Mutations in an antibody Fv modeled against a Streptomyces MafI family immunity protein

A histidine near the end of a helix marks the site on the target, a MafI family immunity protein from Streptomyces. Small alanines lie beside it, with leucine-bearing loops and charged helical surfaces around them. Every complex described here is a model, and every binding outcome is a prediction rather than a measurement.

Target sequence: MTVDREALQASWNQTRGHLEAARAHLAGLPDIDLSATLEVLAHDELELAFDCLAELGDDLDLPLSFWKYLDRAAREMRLYSDALHKPHLTAADLCLRHIAAASEQE

Starting Fv: VH: QVQLVQSGAEVKKPGSSVKVSCEASGVTSNDAMASWVRQAPGQGLEWMGGINLYYGAINYAQKFQGRVTITADGLTSTVYMELSRLRSEDTAVYFCARYDFDDVDDDSLSFIWGQGTMVTVSA VL: DIQMTQSPSSLSASVGDRVTITCRASQSIFNALNWYQQKPGKAPSLLIFSASLLASGVPSRFSGSGSGTDFTLTISSLQPEDFATYYCQQTLSGKWTFGQGTKVEIK

Structure prediction before any mutation:
Amino acid sequence: MTVDREALQASWNQTRGHLEAARAHLAGLPDIDLSATLEVLAHDELELAFDCLAELGDDLDLPLSFWKYLDRAAREMRLYSDALHKPHLTAADLCLRHIAAASEQE
Amino acid sequence: QVQLVQSGAEVKKPGSSVKVSCEASGVTSNDAMASWVRQAPGQGLEWMGGINLYYGAINYAQKFQGRVTITADGLTSTVYMELSRLRSEDTAVYFCARYDFDDVDDDSLSFIWGQGTMVTVSA
Amino acid sequence: DIQMTQSPSSLSASVGDRVTITCRASQSIFNALNWYQQKPGKAPSLLIFSASLLASGVPSRFSGSGSGTDFTLTISSLQPEDFATYYCQQTLSGKWTFGQGTKVEIK
Repeated sequence: MTVDREALQASWNQTRGHLEAARAHLAGLPDIDLSATLEVLAHDELELAFDCLAELGDDLDLPLSFWKYLDRAAREMRLYSDALHKPHLTAADLCLRHIAAASEQE
Repeated sequence: QVQLVQSGAEVKKPGSSVKVSCEASGVTSNDAMASWVRQAPGQGLEWMGGINLYYGAINYAQKFQGRVTITADGLTSTVYMELSRLRSEDTAVYFCARYDFDDVDDDSLSFIWGQGTMVTVSA
Repeated sequence: DIQMTQSPSSLSASVGDRVTITCRASQSIFNALNWYQQKPGKAPSLLIFSASLLASGVPSRFSGSGSGTDFTLTISSLQPEDFATYYCQQTLSGKWTFGQGTKVEIK
């Protein structure tokens, strides 16, 4: 089956855009090392970038928009619905828990 | 929709200070970053510093460290930049810019600039 | 602070030309680079973020490429409204720097 390269590229650009928006929340914060996240983003390792961001963000008091950007990326990459994504389960669980916690607050 | 409105033009003497304000009009949110960028006549853009409004984290360009102070008032959604010990080479247009992380479900990121504030430093 | 060097400082081109502007960082900034357009008497506007991602509403004739230290902004077919000055800006940390700018004149 021939994959539509333009549609695939557009999907990856959208996902990278969401991950980059999440990363932007961390810019300029003290004592945060973004080099691993930046490296994987530069090589289009988007699932690893999601993992890095979720784990970094779990230790921070970030606004809901950070987690919503990660949620968009996770949905686009199907990180919630497939048992084959077991390596991302921890990061996906973190993201969902932060989304759920925000819904319980006003 | 969200607009940044800056305070008016100022004429200052060397050695004095100037404080420029930048008010975000409309519904306000702390989920944003703000920056100050200046442009001397006929020259390029020069980043002075910025603030993460959610955390209150502030960063300054090395060139302005010790002379610039950025503050924010969450109640009025206003960001301030104060530049001290002014010199004639500080004559420039001073811009504020705001990067909003507003409602992600709207699929838009907003990077908005104020109209600029002319600061003239002359003896 | 990270130094950003743009080339050329200015250029003249005709409508329809392909225009290329380069930006070099003094150290690796990965993909943390934005491009801005500024028209005379106006505030800058964002064109490209994260080296290659188009900002909302930006025409597809604009594209960005590069990573690490060397970056390129390309206008595939120059239009009359593209007369402006273009700036690159690194966003690696909370300390940003701009390139000195490239003025594009339509001839």

The prefixes H: and L: mark the binder's heavy and light chains, and unprefixed residues belong to the target. Numbering is sequential along each chain. Each round mutates the parent, the best design up to that point, and is compared with it.

Round 1. Against the target, H:aspartate 102 to tryptophan makes for a worse predicted binder. Neither residue at this CDR-H3 position keeps a stable contact with the target, although H:Asn52 now meets Leu29. The contacts do not explain the decline, and the mutation is dropped.

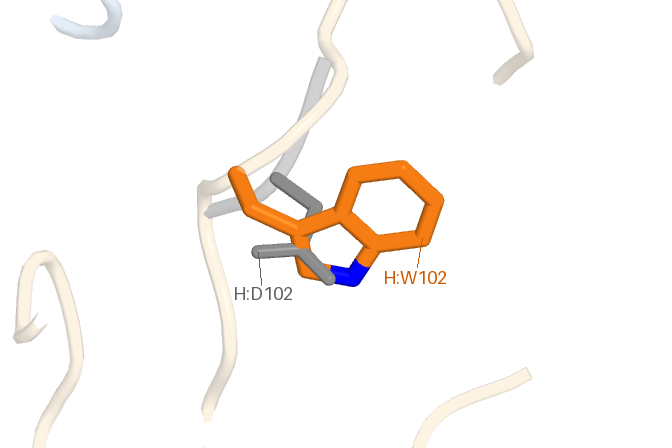
H:aspartate 102 to tryptophan, with the old side chain gray and the new one orange; target residues, otherwise blue, are too distant to be drawn. Each close-up shows one of several predicted models, with close polar atoms joined by dashes; the discussion ignores those that don't recur across predictions.

Round 2. Computed for H:methionine 33 to lysine: weaker binding. The CDR-H1 methionine only grazes Ala24, whereas lysine hydrogen-bonds to the backbone of Ala24 and Ala27. These bonds may not repay the cost of drawing a charged group out of water into a largely nonpolar patch. The parent stays.

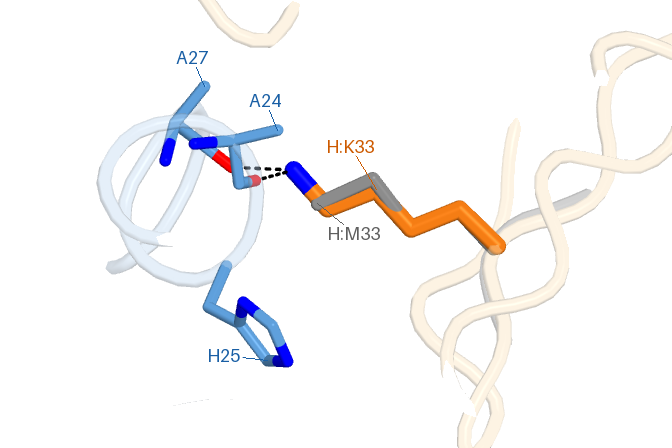
H:methionine 33 to lysine, with Ala24, His25 and Ala27.

Round 3. Once H:serine 108 to proline is introduced, the modeled interaction strengthens. Serine has no lasting contact, but proline rests against Gly17, and L:Ser93 gains a backbone hydrogen bond with Gly28. Glycine leaves room on the helix for a compact ring, and proline may also stiffen CDR-H3. This design becomes the parent.

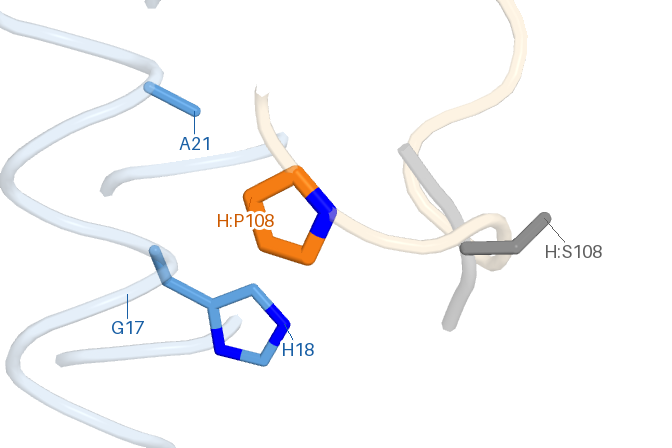
H:serine 108 to proline, with the old binder laid onto the new pose, beside Gly17, His18 and Ala21.

Round 4. If H:tyrosine 55 to aspartate, H:tyrosine 99 to valine, L:serine 50 to threonine and L:serine 93 to leucine are made, binding is likely to be poorer. H:Tyr55 lies against Leu29 and Leu62 and bonds to the Asp61 backbone, while aspartate merely brushes Leu29. H:Val99 loses the hydrogen bond to Tyr69. The light-chain replacements keep their contacts, and L:Thr50 adds a backbone hydrogen bond to Arg16. Lost cover over the leucines is a plausible but unisolated cause. None is kept.

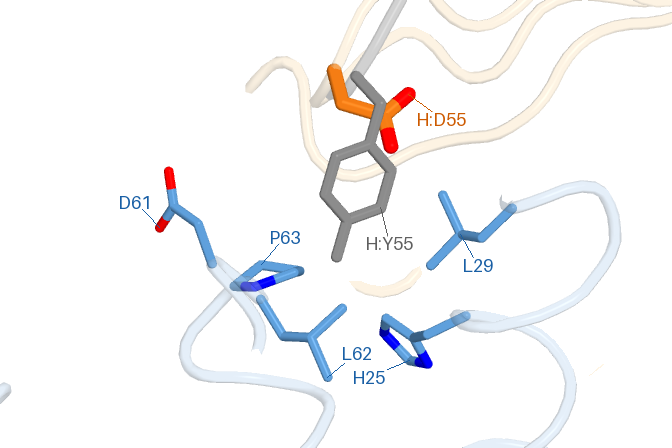
H:tyrosine 55 to aspartate, with Leu29, Asp61 and Leu62.

Round 5. H:tyrosine 99 to tryptophan gives a worse predicted binder. The larger ring trades the hydrogen bond to Tyr69 for contact with Ala21 and Ala24. H:Leu109 leaves Glu20 and L:Ser93 releases Gly28, while H:Met33 and H:Asn59 gain contacts, suggesting that the bulk displaces its neighbors. Tyrosine stays.

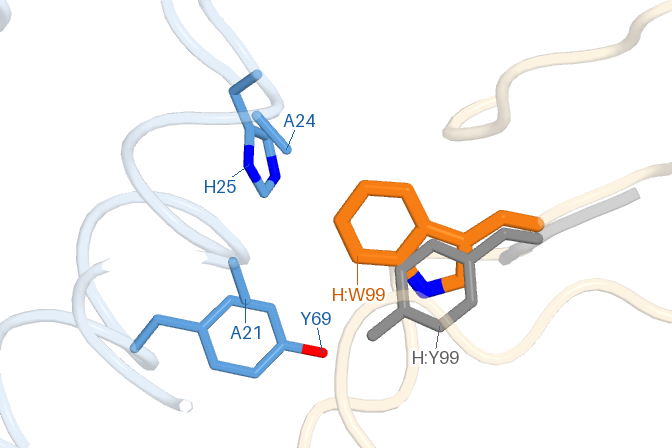
H:tyrosine 99 to tryptophan, with Ala21, Ala24 and Tyr69.

Round 6. Weaker binding is computed for H:phenylalanine 101 to leucine. Both side chains sit against Ala24 and His25, but in this parent leucine may fill the space less well. Hydrogen bonds also shift: those from H:Tyr99 to Tyr69 and L:Ser93 to Gly28 disappear, while H:Asn59 reaches Gly28 and L:Ser50 bonds to Glu20. The mutation is dropped.

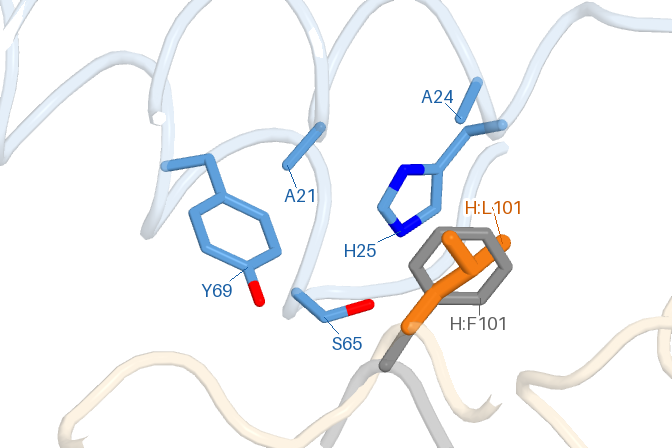
H:phenylalanine 101 to leucine, with Ala24, His25 and Tyr69.

Round 7. Once H:aspartate 31 to serine, L:leucine 53 to glutamine, L:serine 93 to asparagine and L:glycine 94 to histidine are introduced, the predicted interaction weakens sharply. In the parent, H:Asp31 engages Pro63 and Ser65, L:Leu53 lies against Asn13 and Arg16, and the two CDR-L3 residues sit by Gly28. The mutant cannot be placed reliably on the target, so its contacts are unknown and no single cause can be assigned. The set is discarded.

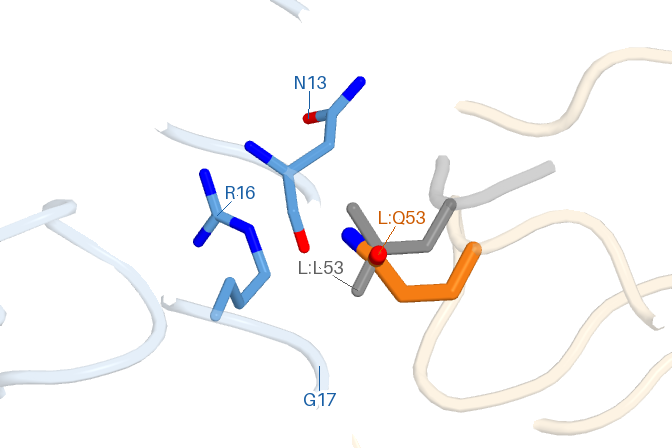
L:leucine 53 to glutamine, with Asn13, Arg16 and Gly17.

Round 8. If H:aspartate 31 to tryptophan is made, binding is likely to be far poorer. Tryptophan still touches Pro63 but loses the hydrogen bond to Ser65. H:Tyr54 gains contacts with Asp61, while CDR-H3 loses contacts with Gly17, Glu20 and Tyr69. Ser65 lies at the start of a helix, where a carboxylate is generally well suited, which may explain the preference. Aspartate stays.

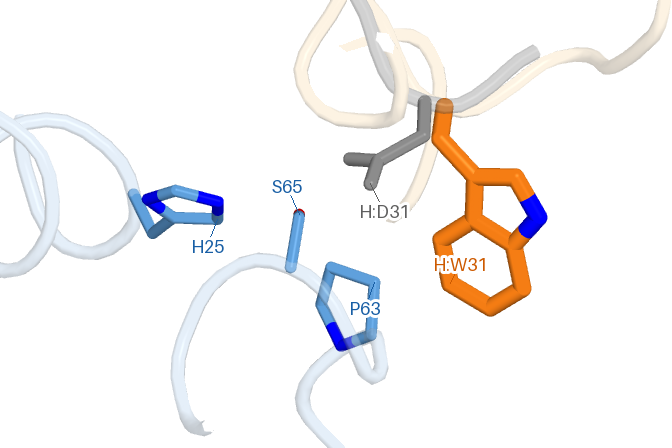
H:aspartate 31 to tryptophan, with His25, Pro63 and Ser65.

Round 9. Against the target, H:phenylalanine 101 to asparagine makes for a far worse predicted binder. Asparagine touches and hydrogen-bonds to His25 but gives up Ala24, and L:Ser93 again releases Gly28. Since leucine costs less, nonpolar coverage seems to matter more here than a bond to the histidine. The parent stays.

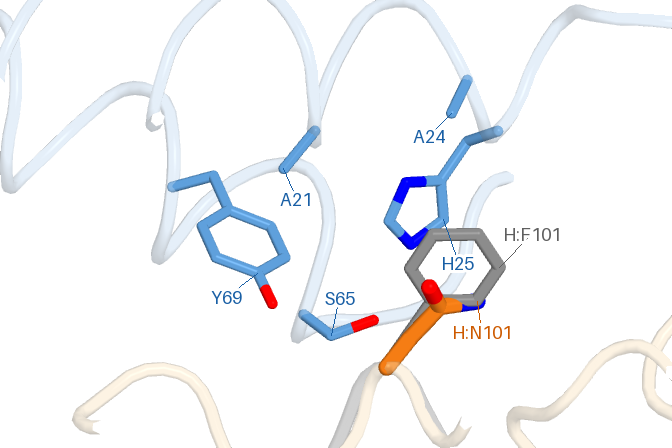
H:phenylalanine 101 to asparagine, with Ala24 and His25.

Round 10. Computed for H:tyrosine 55 to lysine, H:leucine 109 to isoleucine, L:serine 50 to asparagine and L:leucine 92 to alanine: much weaker binding. Lysine keeps Leu29 and bonds to the Leu60 backbone, but abandons Asp61 and Leu62. H:Ile109 loosens the hold on Glu20 and Ala21, L:Asn50 only skims Glu20, and L:Ala92 no longer reaches Leu38. H:Pro108 and L:Phe49 also leave Gly17. Packing thins too widely to blame one mutation, and none is kept.

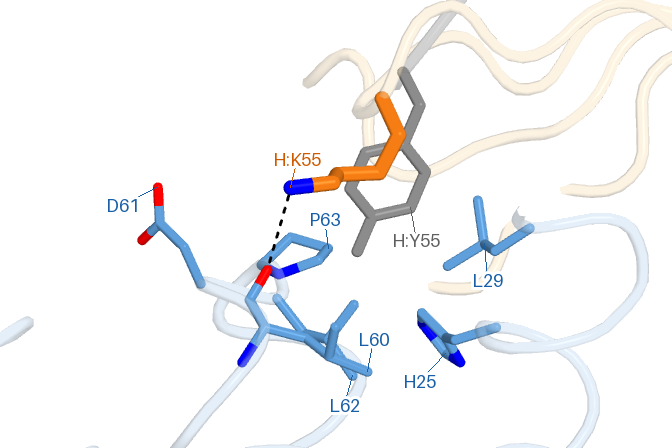
H:tyrosine 55 to lysine, with Leu29, Leu60 and Leu62.

Round 11. Once H:tyrosine 54 to tryptophan, H:tyrosine 99 to leucine, H:aspartate 102 to methionine and H:aspartate 103 to valine are introduced, the modeled interaction persists about unaltered. H:Trp54 keeps Leu62 and Pro63 and adds a hydrogen bond to the Asp61 backbone. H:Leu99 loses the bond to Tyr69, but the H:Val103 backbone forms one, and H:Met102 has no stable partner. Gains and losses may cancel. The parent stays.

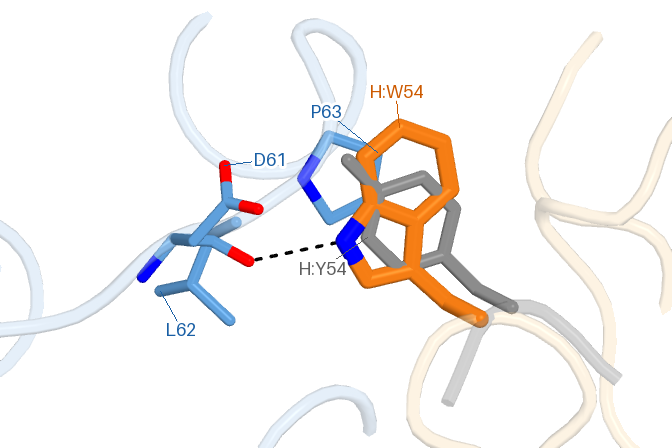
H:tyrosine 54 to tryptophan, with Asp61, Leu62 and Pro63.

Round 12. If H:tyrosine 55 to phenylalanine is made, binding is likely to be better. Removing the hydroxyl ends the hydrogen bond to the Asp61 backbone, yet the ring now fits against Asp61 as well as Leu29 and Leu62. This suggests that the patch rewards a nonpolar ring, and that the hydroxyl costs more to bury than its bond returns. This design becomes the parent.

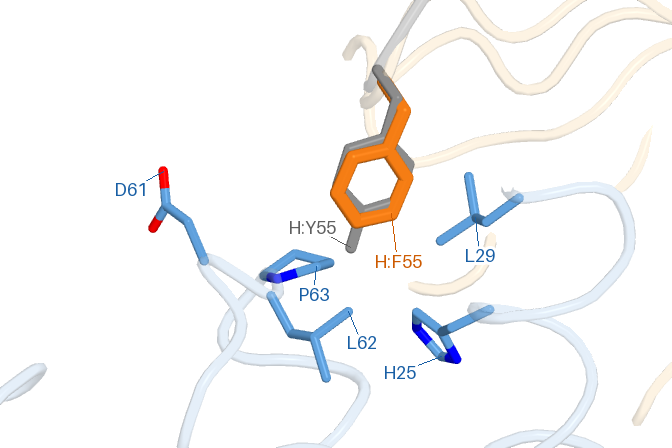
H:tyrosine 55 to phenylalanine, with Leu29, Asp61 and Leu62.

Round 13. L:phenylalanine 30 to tyrosine leaves an essentially unchanged predicted binder. Either CDR-L1 ring lies against Leu38 and Glu39. The hydroxyl finds no target partner, and L:Asn31 slips away from Ala42 at no evident cost. Phenylalanine stays.

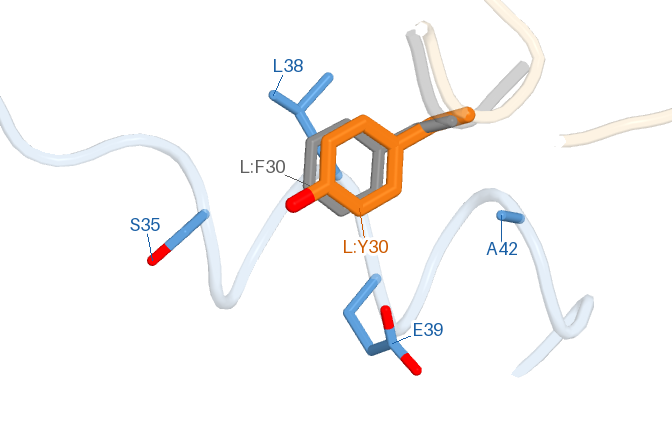
L:phenylalanine 30 to tyrosine, with Leu38, Glu39 and Ala42.

Round 14. Computed for H:phenylalanine 101 to leucine in the new parent: weaker binding. Here phenylalanine spans Ala24, His25 and Tyr69, while leucine covers only His25, and its backbone hydrogen bond moves from Tyr69 to Ser65. H:Tyr99 loses Tyr69 and H:Pro108 loses Gly17. The smaller side chain appears to let CDR-H3 settle less closely, and it is not kept.

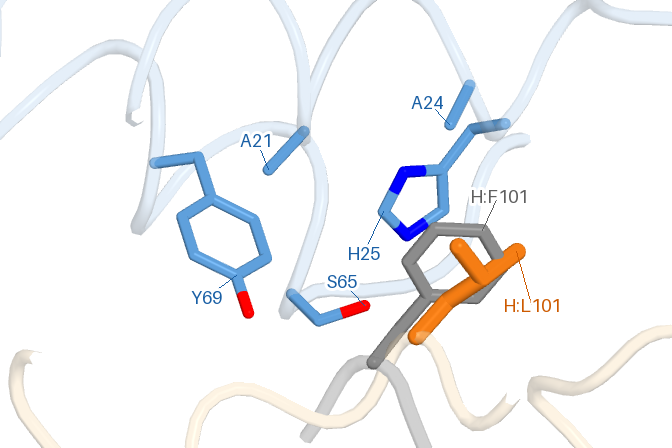
H:phenylalanine 101 to leucine, with Ala24, His25, Ser65 and Tyr69.

Round 15. Once H:methionine 33 to isoleucine, H:glycine 56 to aspartate, H:leucine 109 to phenylalanine and L:asparagine 31 to glycine are introduced, the predicted interaction strengthens. H:Phe109 sits on Ala24, where leucine met Glu20 and Ala21. H:Ile33 grazes Ala24 and Ala27, position 56 still lacks a stable contact, and L:Gly31 gives up a hydrogen bond to Glu20 and most contact with Ala42. H:Asn52 gains bonds to the His25 and Ala27 backbone, and H:Pro108 reaches Ala21. The H:Tyr99 and L:Ser93 hydrogen bonds vanish, so neither seems essential. A closer fit around Ala24 may account for the gain, but no mutation is isolated. All four pass into the new parent.

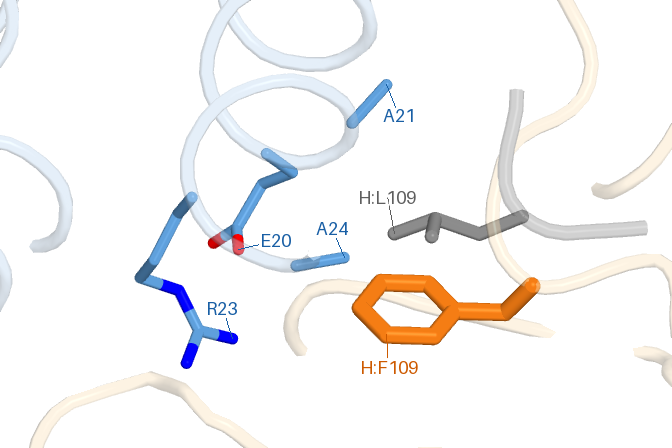
H:leucine 109 to phenylalanine, with Glu20, Ala21 and Ala24.

Round 16. If H:aspartate 31 to serine, H:asparagine 59 to leucine, L:alanine 32 to glutamine and L:glycine 94 to glutamine are made, binding is likely to be far poorer. H:Ser31 loses the hydrogen bond to Ser65, and H:Leu59 loses that to the Gly28 backbone. L:Gln32 bonds to Glu20 and Arg23, and L:Gln94 presses against Ala27 and Gly28, but L:Thr91 releases Arg23. Losing H:Asp31 fits round 8, although the other mutations may contribute. The set is discarded.

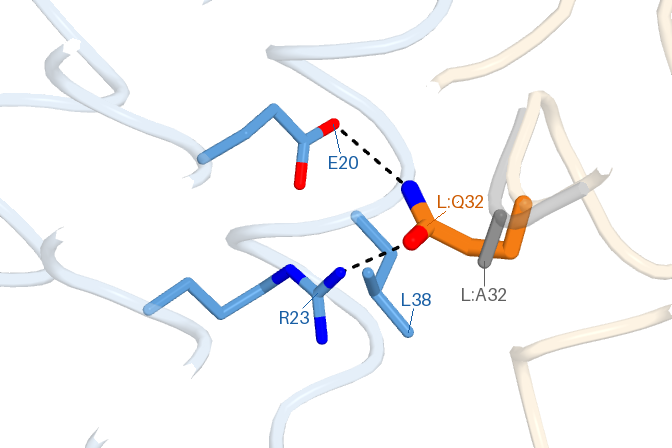
L:alanine 32 to glutamine, with Glu20, Arg23 and Leu38.

Round 17. Against the target, H:phenylalanine 101 to leucine now makes for a roughly unchanged predicted binder. Both residues cover Ala24 and His25. H:Tyr99 moves onto Ala24 and L:Ala32 onto Leu38, while H:Val104 leaves Lys68. Unlike earlier parents, this one has H:Phe109 at Ala24, which may compensate for the smaller side chain. Phenylalanine stays.

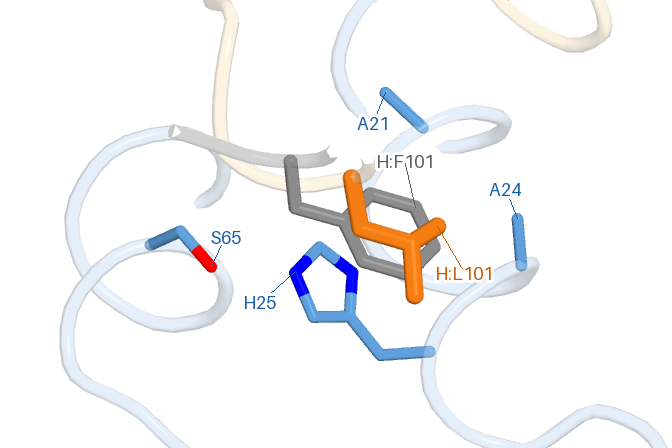
H:phenylalanine 101 to leucine, with Ala21, Ala24 and His25.

Round 18. Computed for H:phenylalanine 55, H:phenylalanine 109, L:leucine 53 and L:threonine 91, each to tyrosine: much weaker binding. H:Tyr55 regains its bond to the Asp61 backbone, H:Tyr109 bonds to Arg23, and L:Tyr53 bonds to Arg16 and Asp44. However, L:Tyr91 only leans on Arg23, where threonine hydrogen-bonds to it. L:Ser50 and L:Ser52 lose their bonds to Arg16, and H:Asp31 its bond to Ser65. The added bulk may disrupt established polar pairings, and only the change at position 55 is separately shown to be unfavorable. None is kept.

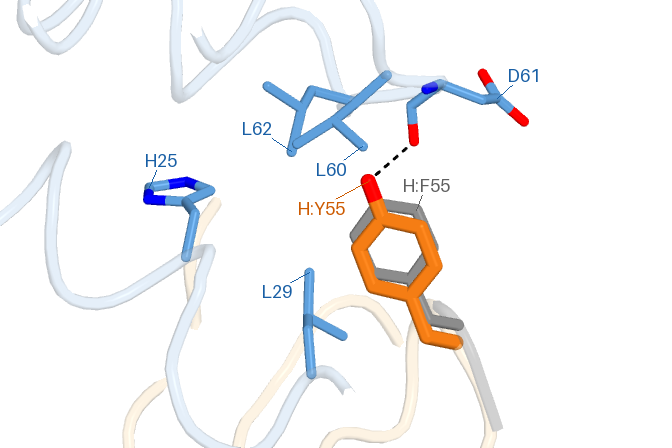
H:phenylalanine 55 to tyrosine, with Leu29, Asp61 and Leu62.

The best design is that of round 15, carrying H:Ile33, H:Phe55, H:Asp56, H:Pro108, H:Phe109 and L:Gly31. It is predicted to bind far better than the starting Fv, and its interface is modeled with confidence.

Final Fv: VH: QVQLVQSGAEVKKPGSSVKVSCEASGVTSNDAIASWVRQAPGQGLEWMGGINLYFDAINYAQKFQGRVTITADGLTSTVYMELSRLRSEDTAVYFCARYDFDDVDDDPFSFIWGQGTMVTVSA VL: DIQMTQSPSSLSASVGDRVTITCRASQSIFGALNWYQQKPGKAPSLLIFSASLLASGVPSRFSGSGSGTDFTLTISSLQPEDFATYYCQQTLSGKWTFGQGTKVEIK

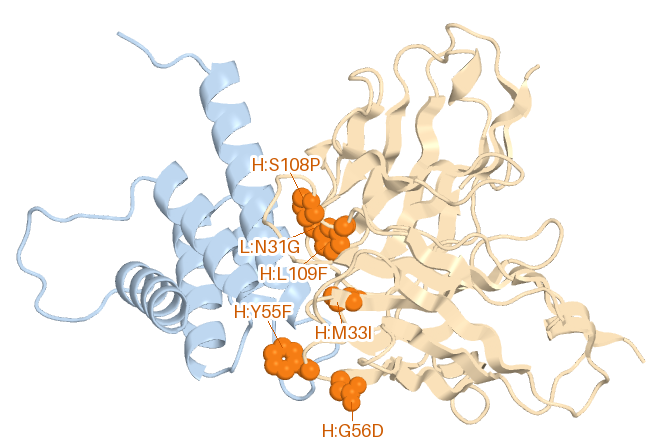
The final complex, with the target pale blue, the binder pale orange and side chains that differ from the start as orange spheres.

For this target, the predictions favor nonpolar side chains at the center of the site. These are phenylalanine at H:101 against Ala24 and His25, phenylalanine at H:55 over Leu29 and Leu62, and proline at H:108 beside Gly17 and Ala21. Leucine matches phenylalanine at H:101 only in the final background, and H:Phe109 is supported only as part of a group. Aromatic rings also suit H:54, by Leu62 and Pro63, and L:30, by Leu38 and Glu39.

Around this center, the predictions favor small polar residues, most clearly aspartate at H:31 paired with Ser65. The final model also uses H:Asn52 and H:Asn59 against the backbone from His25 to Gly28, L:Ser50 and L:Ser52 against Arg16, and L:Thr91 against Arg23. H:Val104, L:Leu53 and L:Leu92 add packing at the edges, though none of these supporting positions is tested alone.

The predictions disfavor lysine at H:33, asparagine at H:101 and tryptophan at H:31, H:99 or H:102. Charged residues at H:55 appear only in poorer designs. Above all, they argue against adding a hydrogen bond at the expense of nonpolar packing.